# Reshaping a minibinder for BolA, variant by variant

The target is the BolA protein from Pasteurellaceae.

Target sequence: MEPKQIEEILVAALDADEIHVQGEGSHFGVIVVSDSIAALSPVKRQQVVYAPLTERDLFATGAIHALTIKVFSKEKWKNERLLNMVG

Starting minibinder: DEEEDEEEEYEALAEINDVYEAAMALLSSASSVSALAIVMRYFMRIFRRFLRRIRRKRRSGRLSPGEAEELEEQVSLLARNVIARYEYRRRKQ

In silico complex, binder last:
Amino acid sequence: MEPKQIEEILVAALDADEIHVQGEGSHFGVIVVSDSIAALSPVKRQQVVYAPLTERDLFATGAIHALTIKVFSKEKWKNERLLNMVG
Amino acid sequence: DEEEDEEEEYEALAEINDVYEAAMALLSSASSVSALAIVMRYFMRIFRRFLRRIRRKRRSGRLSPGEAEELEEQVSLLARNVIARYEYRRRKQ
């Protein structure tokens, strides 16, 4: 499974300004930049990101084995992007 | 949200995420139906224990009713993903 495929699914499903997916194999990191999603609890943030992926059986088939999620408001992302993307 | 010091809810989520990741890794690497069944039984037992702990923390006031409900919902979602992975592997290998 390629990061770009995950990115496309999440861009279509989530109310987000930016979505960045990195990783290889079945191990992926997702950064979501969204004021609305950042306002959710940590549990709800994970739920909204997992839902479209679960719908497509990506966890069930093993296409995604582990998924790390970071969520930022637009304002907080201005300060964090260098630390999280390194370029 | 992170700044609101929801440490108890966040720590609980981190713990179940670790268990979930381990379950999914083992289900992906298991080489037999017997191995899949062993992994499933083990992690379902852990998930049930986690639910009991959430309910206890709710009763004692260490988790709000809303936090407990969110965590129970997440545990159920993750357990369903583990079950779905198990069923996929059992049928397809």

Every structure and every change in binding described here is a computed prediction, not a measurement.

## 1. Arg85→Met

Q: Does Arg85→Met raise predicted binding?

A: It doesn't; it lowers it. Arg85, in the binder's third helix, hydrogen-bonds to the backbone of target Ala60 and rests against Ala60, Thr61 and Gly62. With methionine, the binder has no reliably predicted position on the target. Methionine's side chain cannot donate a hydrogen bond, which may explain the loss. The starting sequence remains the working design.

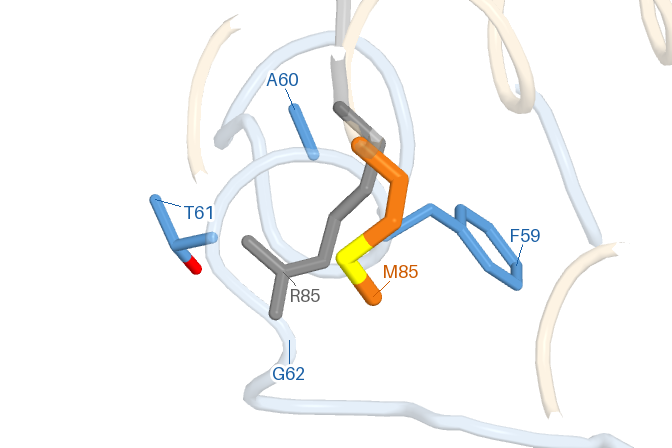
Arg85→Met near target Phe59, Ala60, Thr61 and Gly62, with the old side chain gray, the new one orange and target residues blue. These views use one predicted model apiece and draw its polar contacts as dashes; some don't hold up in repeat predictions, and the text doesn't count them.

## 2. Glu73→Ser

Q: Does Glu73→Ser reduce the binder's affinity for the target?

A: No, predicted affinity seems steady. Glu73, in helix 3, forms a salt bridge with target Lys44, whereas serine hydrogen-bonds to target Gln47. One polar contact may simply compensate for the other. Glu73 stays.

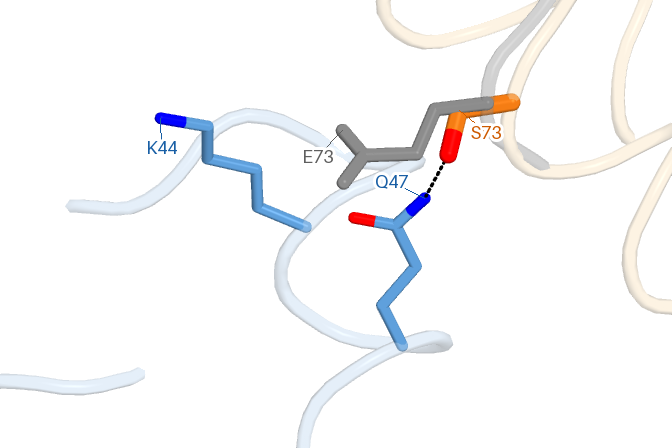
Glu73→Ser with target Lys44 and Gln47.

## 3. Ala84→Leu

Q: Imagine the working design with only Ala84→Leu changed. How would its affinity compare?

A: Predicted affinity is comparable. Both side chains sit against target Ala60 from helix 3, so the extra bulk finds no new partner. Elsewhere, binder Gln74 loses touch with target Gln46. Alanine is kept.

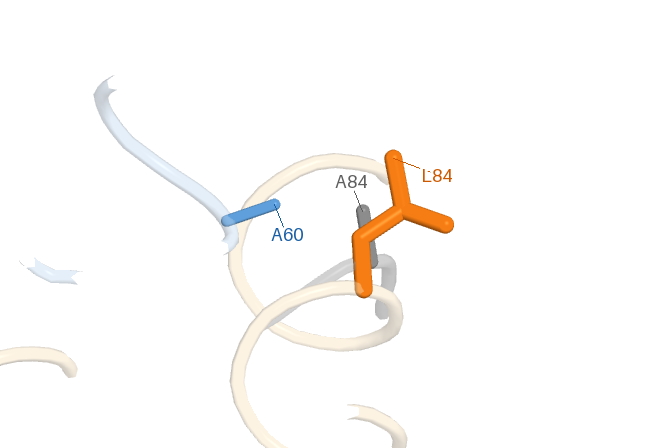
Ala84→Leu beside target Ala60.

## 4. Asp1→Glu and Glu6→Met

Q: Do Asp1→Glu and Glu6→Met together raise binding?

A: They don't; predicted binding falls. Asp1, at the binder's tip, has no lasting target contact, and Glu6 in helix 1 only grazes target Ser41 and Pro42. The variant's placement is uncertain, and such faint original contacts don't explain why. Neither substitution can be blamed alone, and both are dropped.

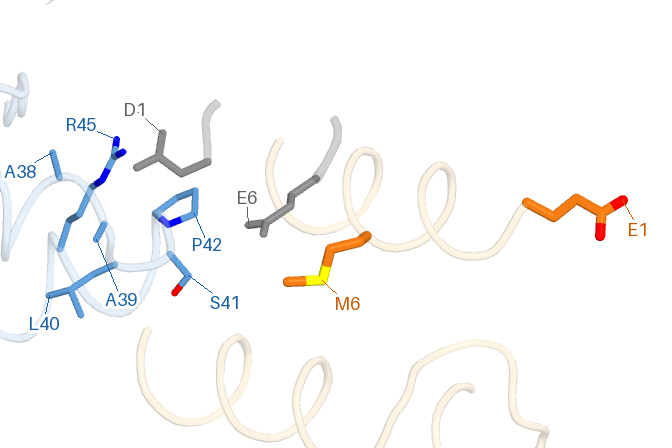
Glu6→Met and Asp1→Glu laid onto the earlier design's pose, with target Ala38, Ala39, Leu40, Ser41, Pro42 and Arg45.

## 5. Gln74→Trp

Q: Does Gln74→Trp reduce affinity?

A: No, predicted affinity increases. Gln74, in helix 3, lies against target Val43 and Gln46. Tryptophan keeps these partners and extends to Gln47 and Tyr50, although binder Leu78 loses its own contact with Tyr50. The broad, flat ring probably helps by covering more of this target helix. Trp74 joins the working design.

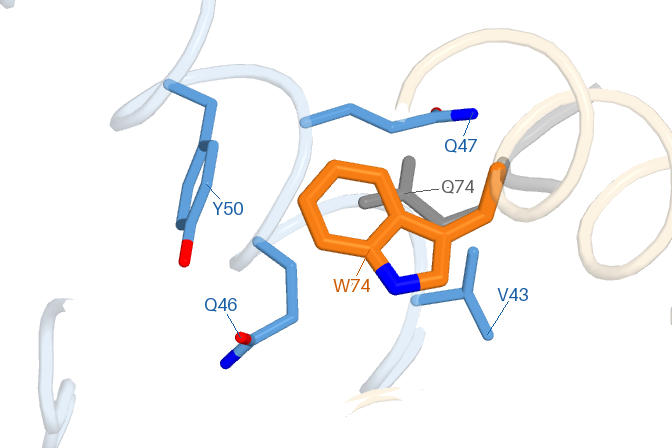
Gln74→Trp with target Val43, Gln46, Gln47 and Tyr50.

## 6. Leu71→Asp

Q: How would a version differing only by Leu71→Asp compare?

A: Its predicted affinity is far lower. Leu71, in helix 3, nestles against target Val43, and with aspartate no trustworthy bound arrangement emerges. A likely reason is that burying a charge beside valine means stripping away water with no polar partner in return. Leucine stays.

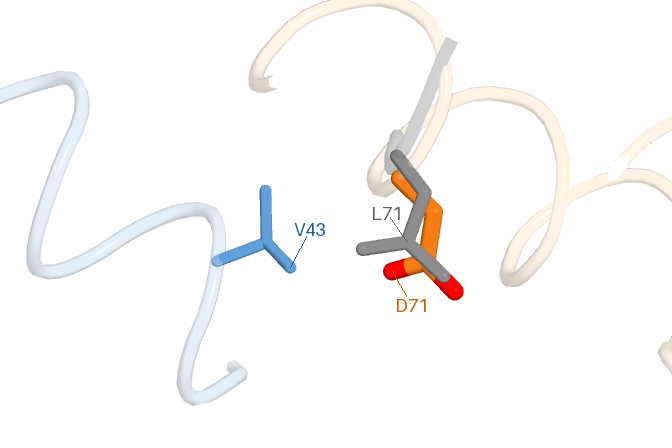
Leu71→Asp laid onto the earlier design's pose, beside target Val43.

## 7. Glu9→Asp and Glu21→Gln

Q: Does pairing Glu9→Asp with Glu21→Gln raise binding?

A: It doesn't; predicted binding drops. Both positions are in helix 1. Glu9 leans on target Val43, a contact the shorter aspartate fails to hold. Glu21 hydrogen-bonds to target His27 and touches His27 and Ala66, while glutamine merely brushes Leu67. These chemically mild substitutions each give up contacts, so either could contribute. Neither is kept.

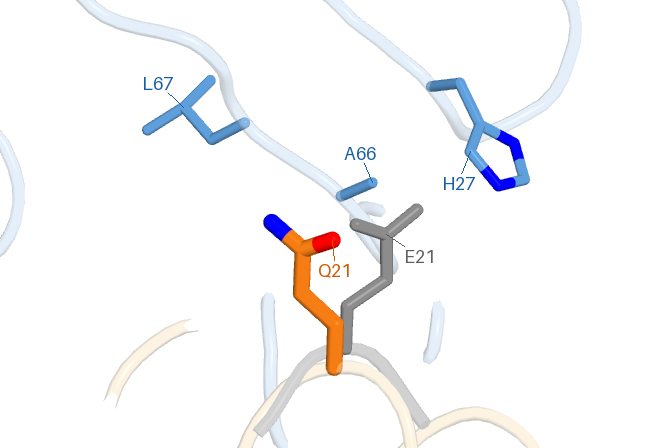
Glu21→Gln with target His27, Ala66 and Leu67.

## 8. Ser28→Asn

Q: Does Ser28→Asn reduce affinity?

A: Yes, predicted affinity decreases. Ser28, in helix 1, hydrogen-bonds to target His65. Asparagine keeps that bond and also presses against the histidine, but binder Glu21 loses its hydrogen bond to target His27, and binder Asn81 loses contact with target Phe59. The larger side chain may nudge the binder out of position. Serine stays.

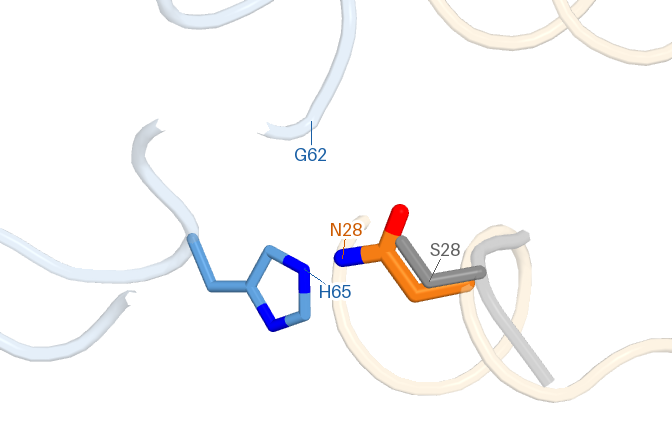
Ser28→Asn near target Gly62 and His65.

## 9. Tyr10→Leu and Asn81→Leu

Q: Imagine the working design with Tyr10→Leu and Asn81→Leu. How would its affinity compare?

A: Predicted affinity is much higher. In helix 1, Leu10 meets target Pro42 just as tyrosine does. In helix 3, Asn81 touches target Phe59, while Leu81 reaches both Phe59 and Tyr50. Binder Tyr20 also gains a hydrogen bond to the backbone of target His65. A hydrophobic side chain plausibly suits those aromatic rings better than an amide, but the substitutions arrive together and their shares are unknown. Both carry forward.

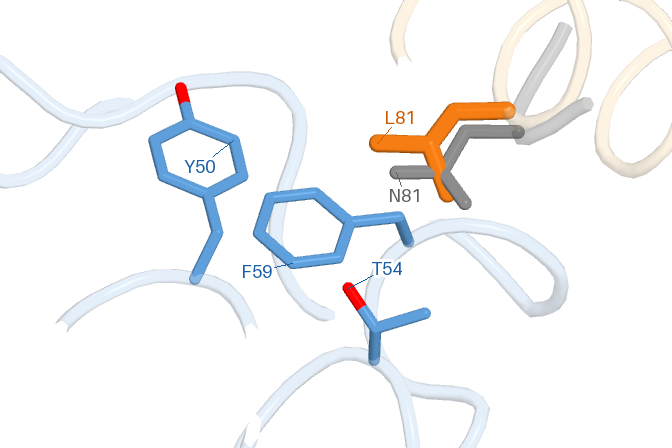
Asn81→Leu with target Tyr50, Thr54 and Phe59.

## 10. Tyr88→Ser

Q: Does Tyr88→Ser raise binding?

A: It doesn't; predicted binding is flat. Tyr88, late in helix 3, covers target Ala60 and Thr61, whereas serine hydrogen-bonds to the Ala60 backbone. Binder Arg85 picks up packing against target Thr61, and binder Glu6 slips off target Pro42. The gains and losses appear to cancel. Tyrosine stays.

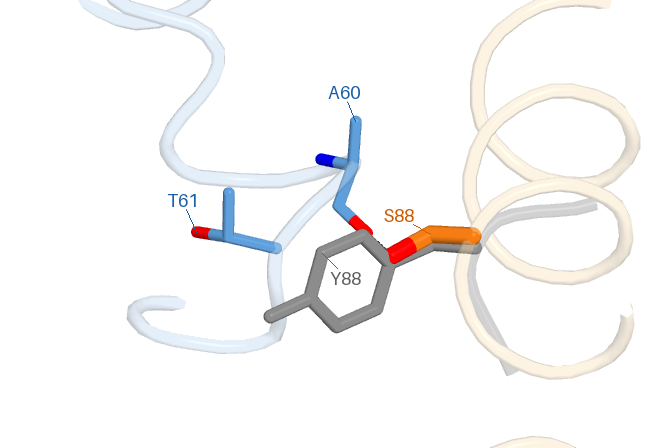
Tyr88→Ser with target Ala60 and Thr61.

## 11. Ala25→Asp

Q: Does Ala25→Asp reduce affinity?

A: No, predicted affinity rises. Ala25, in helix 1, hardly reaches target His65. Aspartate hydrogen-bonds to both His27 and His65 of the target. Histidine rings can donate hydrogen bonds to a carboxylate, which likely makes a negative charge welcome here. Asp25 enters the working design.

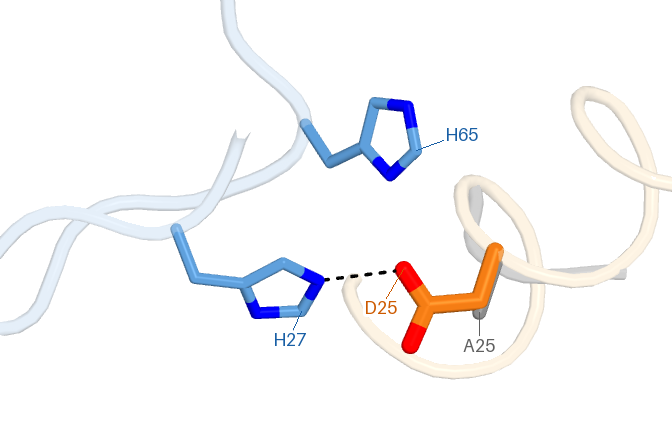
Ala25→Asp with target His27 and His65.

## 12. Ile46→Lys

Q: How would a version differing only by Ile46→Lys compare?

A: Predicted affinity is roughly unchanged. Binder position 46 lies in helix 2, and neither isoleucine nor lysine maintains a contact with the target. The added charge apparently has nothing there to act on. Isoleucine is kept.

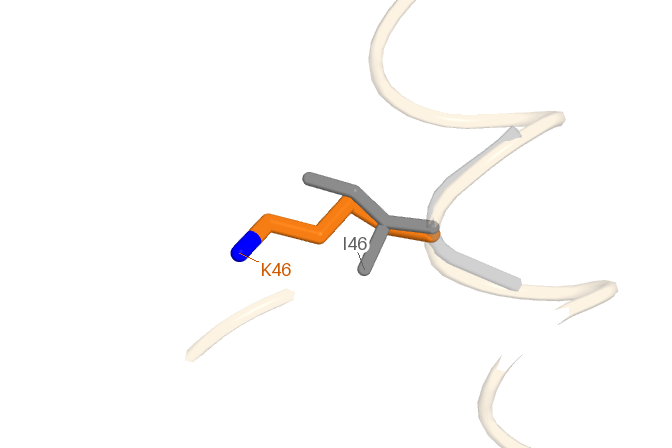
Ile46→Lys, with no target residue close enough to draw.

## 13. Ala37→Arg

Q: Does Ala37→Arg raise binding?

A: It doesn't; predicted binding stays level. Ala37 also sits in the binder's second helix, away from the target, and even the long arginine finds no lasting partner. The working design is unchanged.

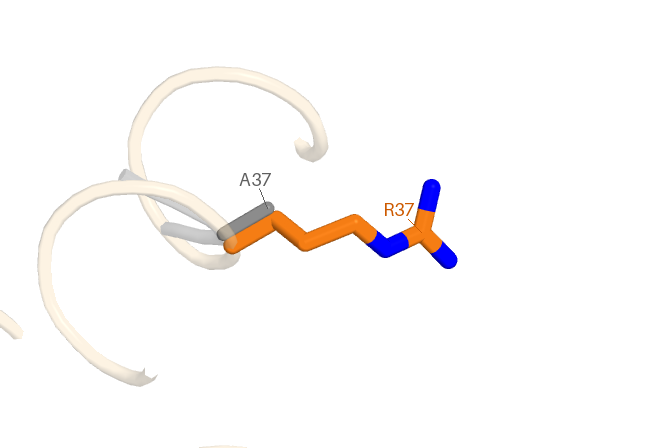
Ala37→Arg, with no target residue near enough to show.

## 14. Glu21→Tyr and Arg85→Trp

Q: Do Glu21→Tyr and Arg85→Trp together reduce affinity?

A: Yes, predicted affinity declines. Tyr21 trades glutamate's hydrogen bond to target His27 for one to the Leu67 backbone, and lies along target Ala66, Leu67 and Thr68. Trp85 touches target Thr61 and Gly62 but lacks arginine's hydrogen bonds to the Ala60 and Thr61 backbone. Binder Tyr20 also loses its hold on target His65 and Ala66, and binder Met24 leaves target Phe59.

The bulky rings may cost more contact than they add. The result echoes Arg85→Met, though neither substitution is isolated here. Both are discarded.

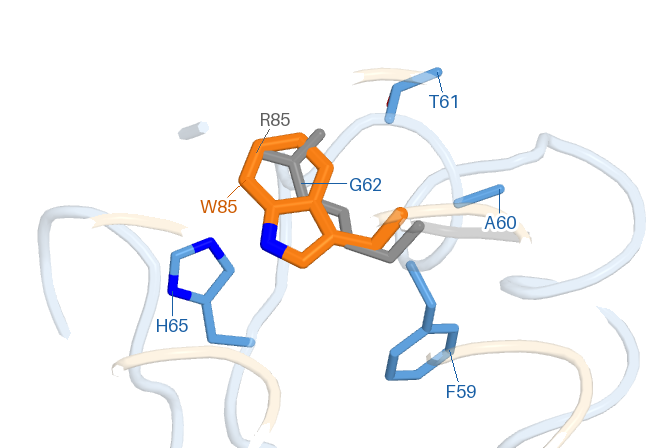
Arg85→Trp with target Phe59, Ala60, Thr61, Gly62 and His65.

## 15. Glu9→Tyr and Glu21→Ala

Q: Imagine the working design with Glu9→Tyr and Glu21→Ala. How would its affinity compare?

A: Predicted affinity is higher. Where Glu9 touches only target Val43, tyrosine spreads over Pro42 and Val43 and hydrogen-bonds to the Val43 backbone. Ala21 gives up glutamate's hydrogen bond and only skims target His27 and Ala66, while binder Asp25 settles against His27. Elsewhere, binder Glu6, Glu70 and Leu71 lose packing with target Pro42, Lys44 and Val43, respectively.

An aromatic ring plausibly suits the nonpolar proline and valine, and Asp25 may make Glu21 dispensable, but the gain belongs to the pair. Both join the working design.

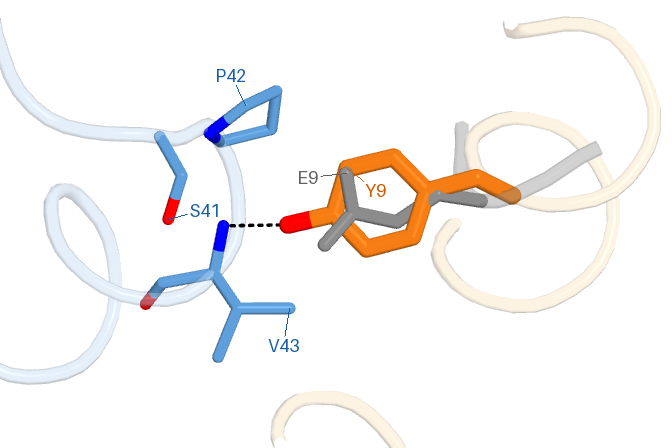
Glu9→Tyr with target Ser41, Pro42 and Val43.

## 16. Tyr88→His

Q: Does Tyr88→His raise binding?

A: It doesn't; predicted binding is about the same. Histidine rests on target Ala60 and Thr61 just as tyrosine does. Together with the serine variant, this suggests that binder position 88 tolerates quite different side chains. Tyrosine stays.

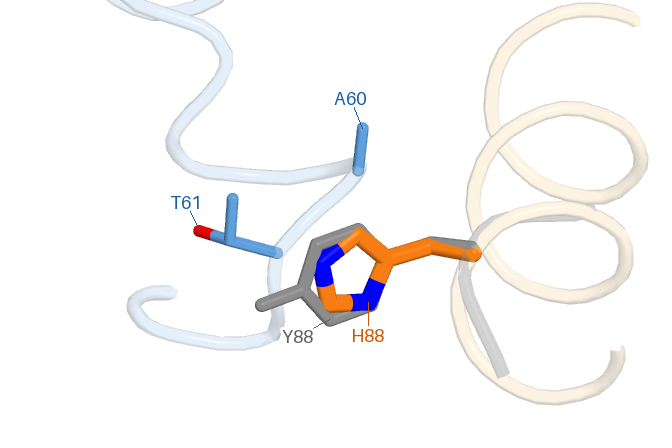
Tyr88→His with target Ala60 and Thr61.

## 17. Ser31→Gly and Ile83→Thr

Q: Do Ser31→Gly and Ile83→Thr together reduce affinity?

A: No, predicted affinity seems steady. Ser31 lies in a binder loop and Ile83 in helix 3. Neither position holds a target contact before or after, which fits the flat result. Neither substitution is kept.

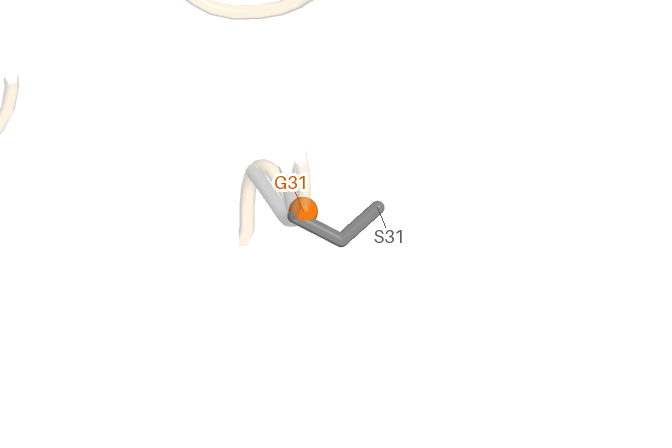
Ser31→Gly, with no target residue close enough to draw.

## 18. Phe47→Leu

Q: How would a version differing only by Phe47→Leu compare?

A: Predicted affinity is comparable. Neither side chain engages the target from this position in helix 2. Binder Leu81 gains a contact with target Thr54, but with no evident benefit. Phenylalanine stays.

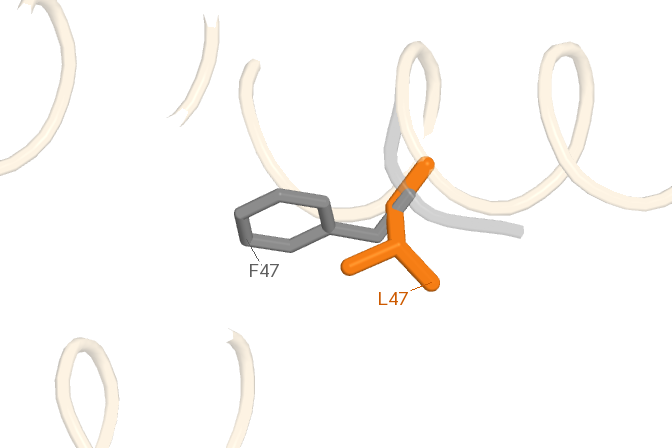
Phe47→Leu, with no target residue near enough to show.

## The final design

The best design overall is variant 15, which carries Glu9→Tyr, Tyr10→Leu, Glu21→Ala, Ala25→Asp, Gln74→Trp and Asn81→Leu. It is predicted to bind far better than the starting minibinder, and its interface is modelled with confidence.

Final sequence: DEEEDEEEYLEALAEINDVYAAAMDLLSSASSVSALAIVMRYFMRIFRRFLRRIRRKRRSGRLSPGEAEELEEWVSLLARLVIARYEYRRRKQ

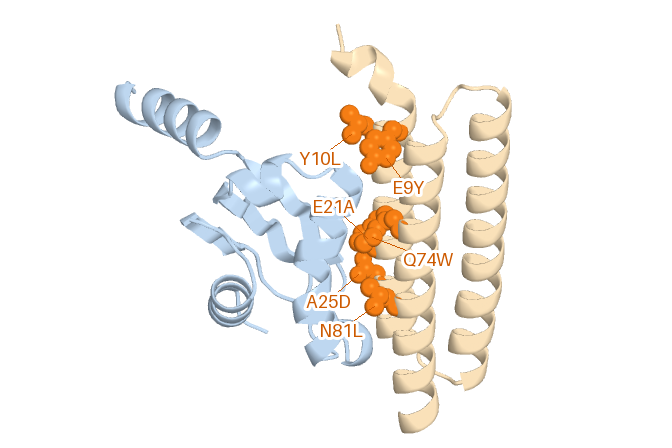
The whole final complex, with the target pale blue, the binder pale orange and side chains that differ from the start as orange spheres.

## What BolA wants from a binder

The predictions favor hydrophobic cover, supplied by helices 1 and 3, from target Pro42 and Val43 across to Tyr50 and Phe59. A broad aromatic at binder position 74 has direct support. Tyr9, Leu10 and Leu81 fit the same pattern, though each arrives in a paired substitution. Binder Leu13 and Met24 complete this surface.

Around it, the predictions favor well-placed polar groups: aspartate at binder position 25 for target His27 and His65, a small serine at 28 for His65, and arginine at 85 for the backbone of Ala60 and Thr61. Binder Tyr20 also bonds to the backbone of target His65, and binder Glu70 pairs with target Ser41 and Lys44, though neither is varied.

The predictions argue against a negative charge at binder position 71 near target Val43, the bulkier asparagine at 28, and giving up the backbone hydrogen bonds of Arg85. Losing the His27 bond at position 21 appears acceptable with alanine when Tyr9 and Asp25 are present. The substitutions tried at binder positions 73, 84 and 88, and at sites away from the target such as those in helix 2, leave predicted binding about where it is.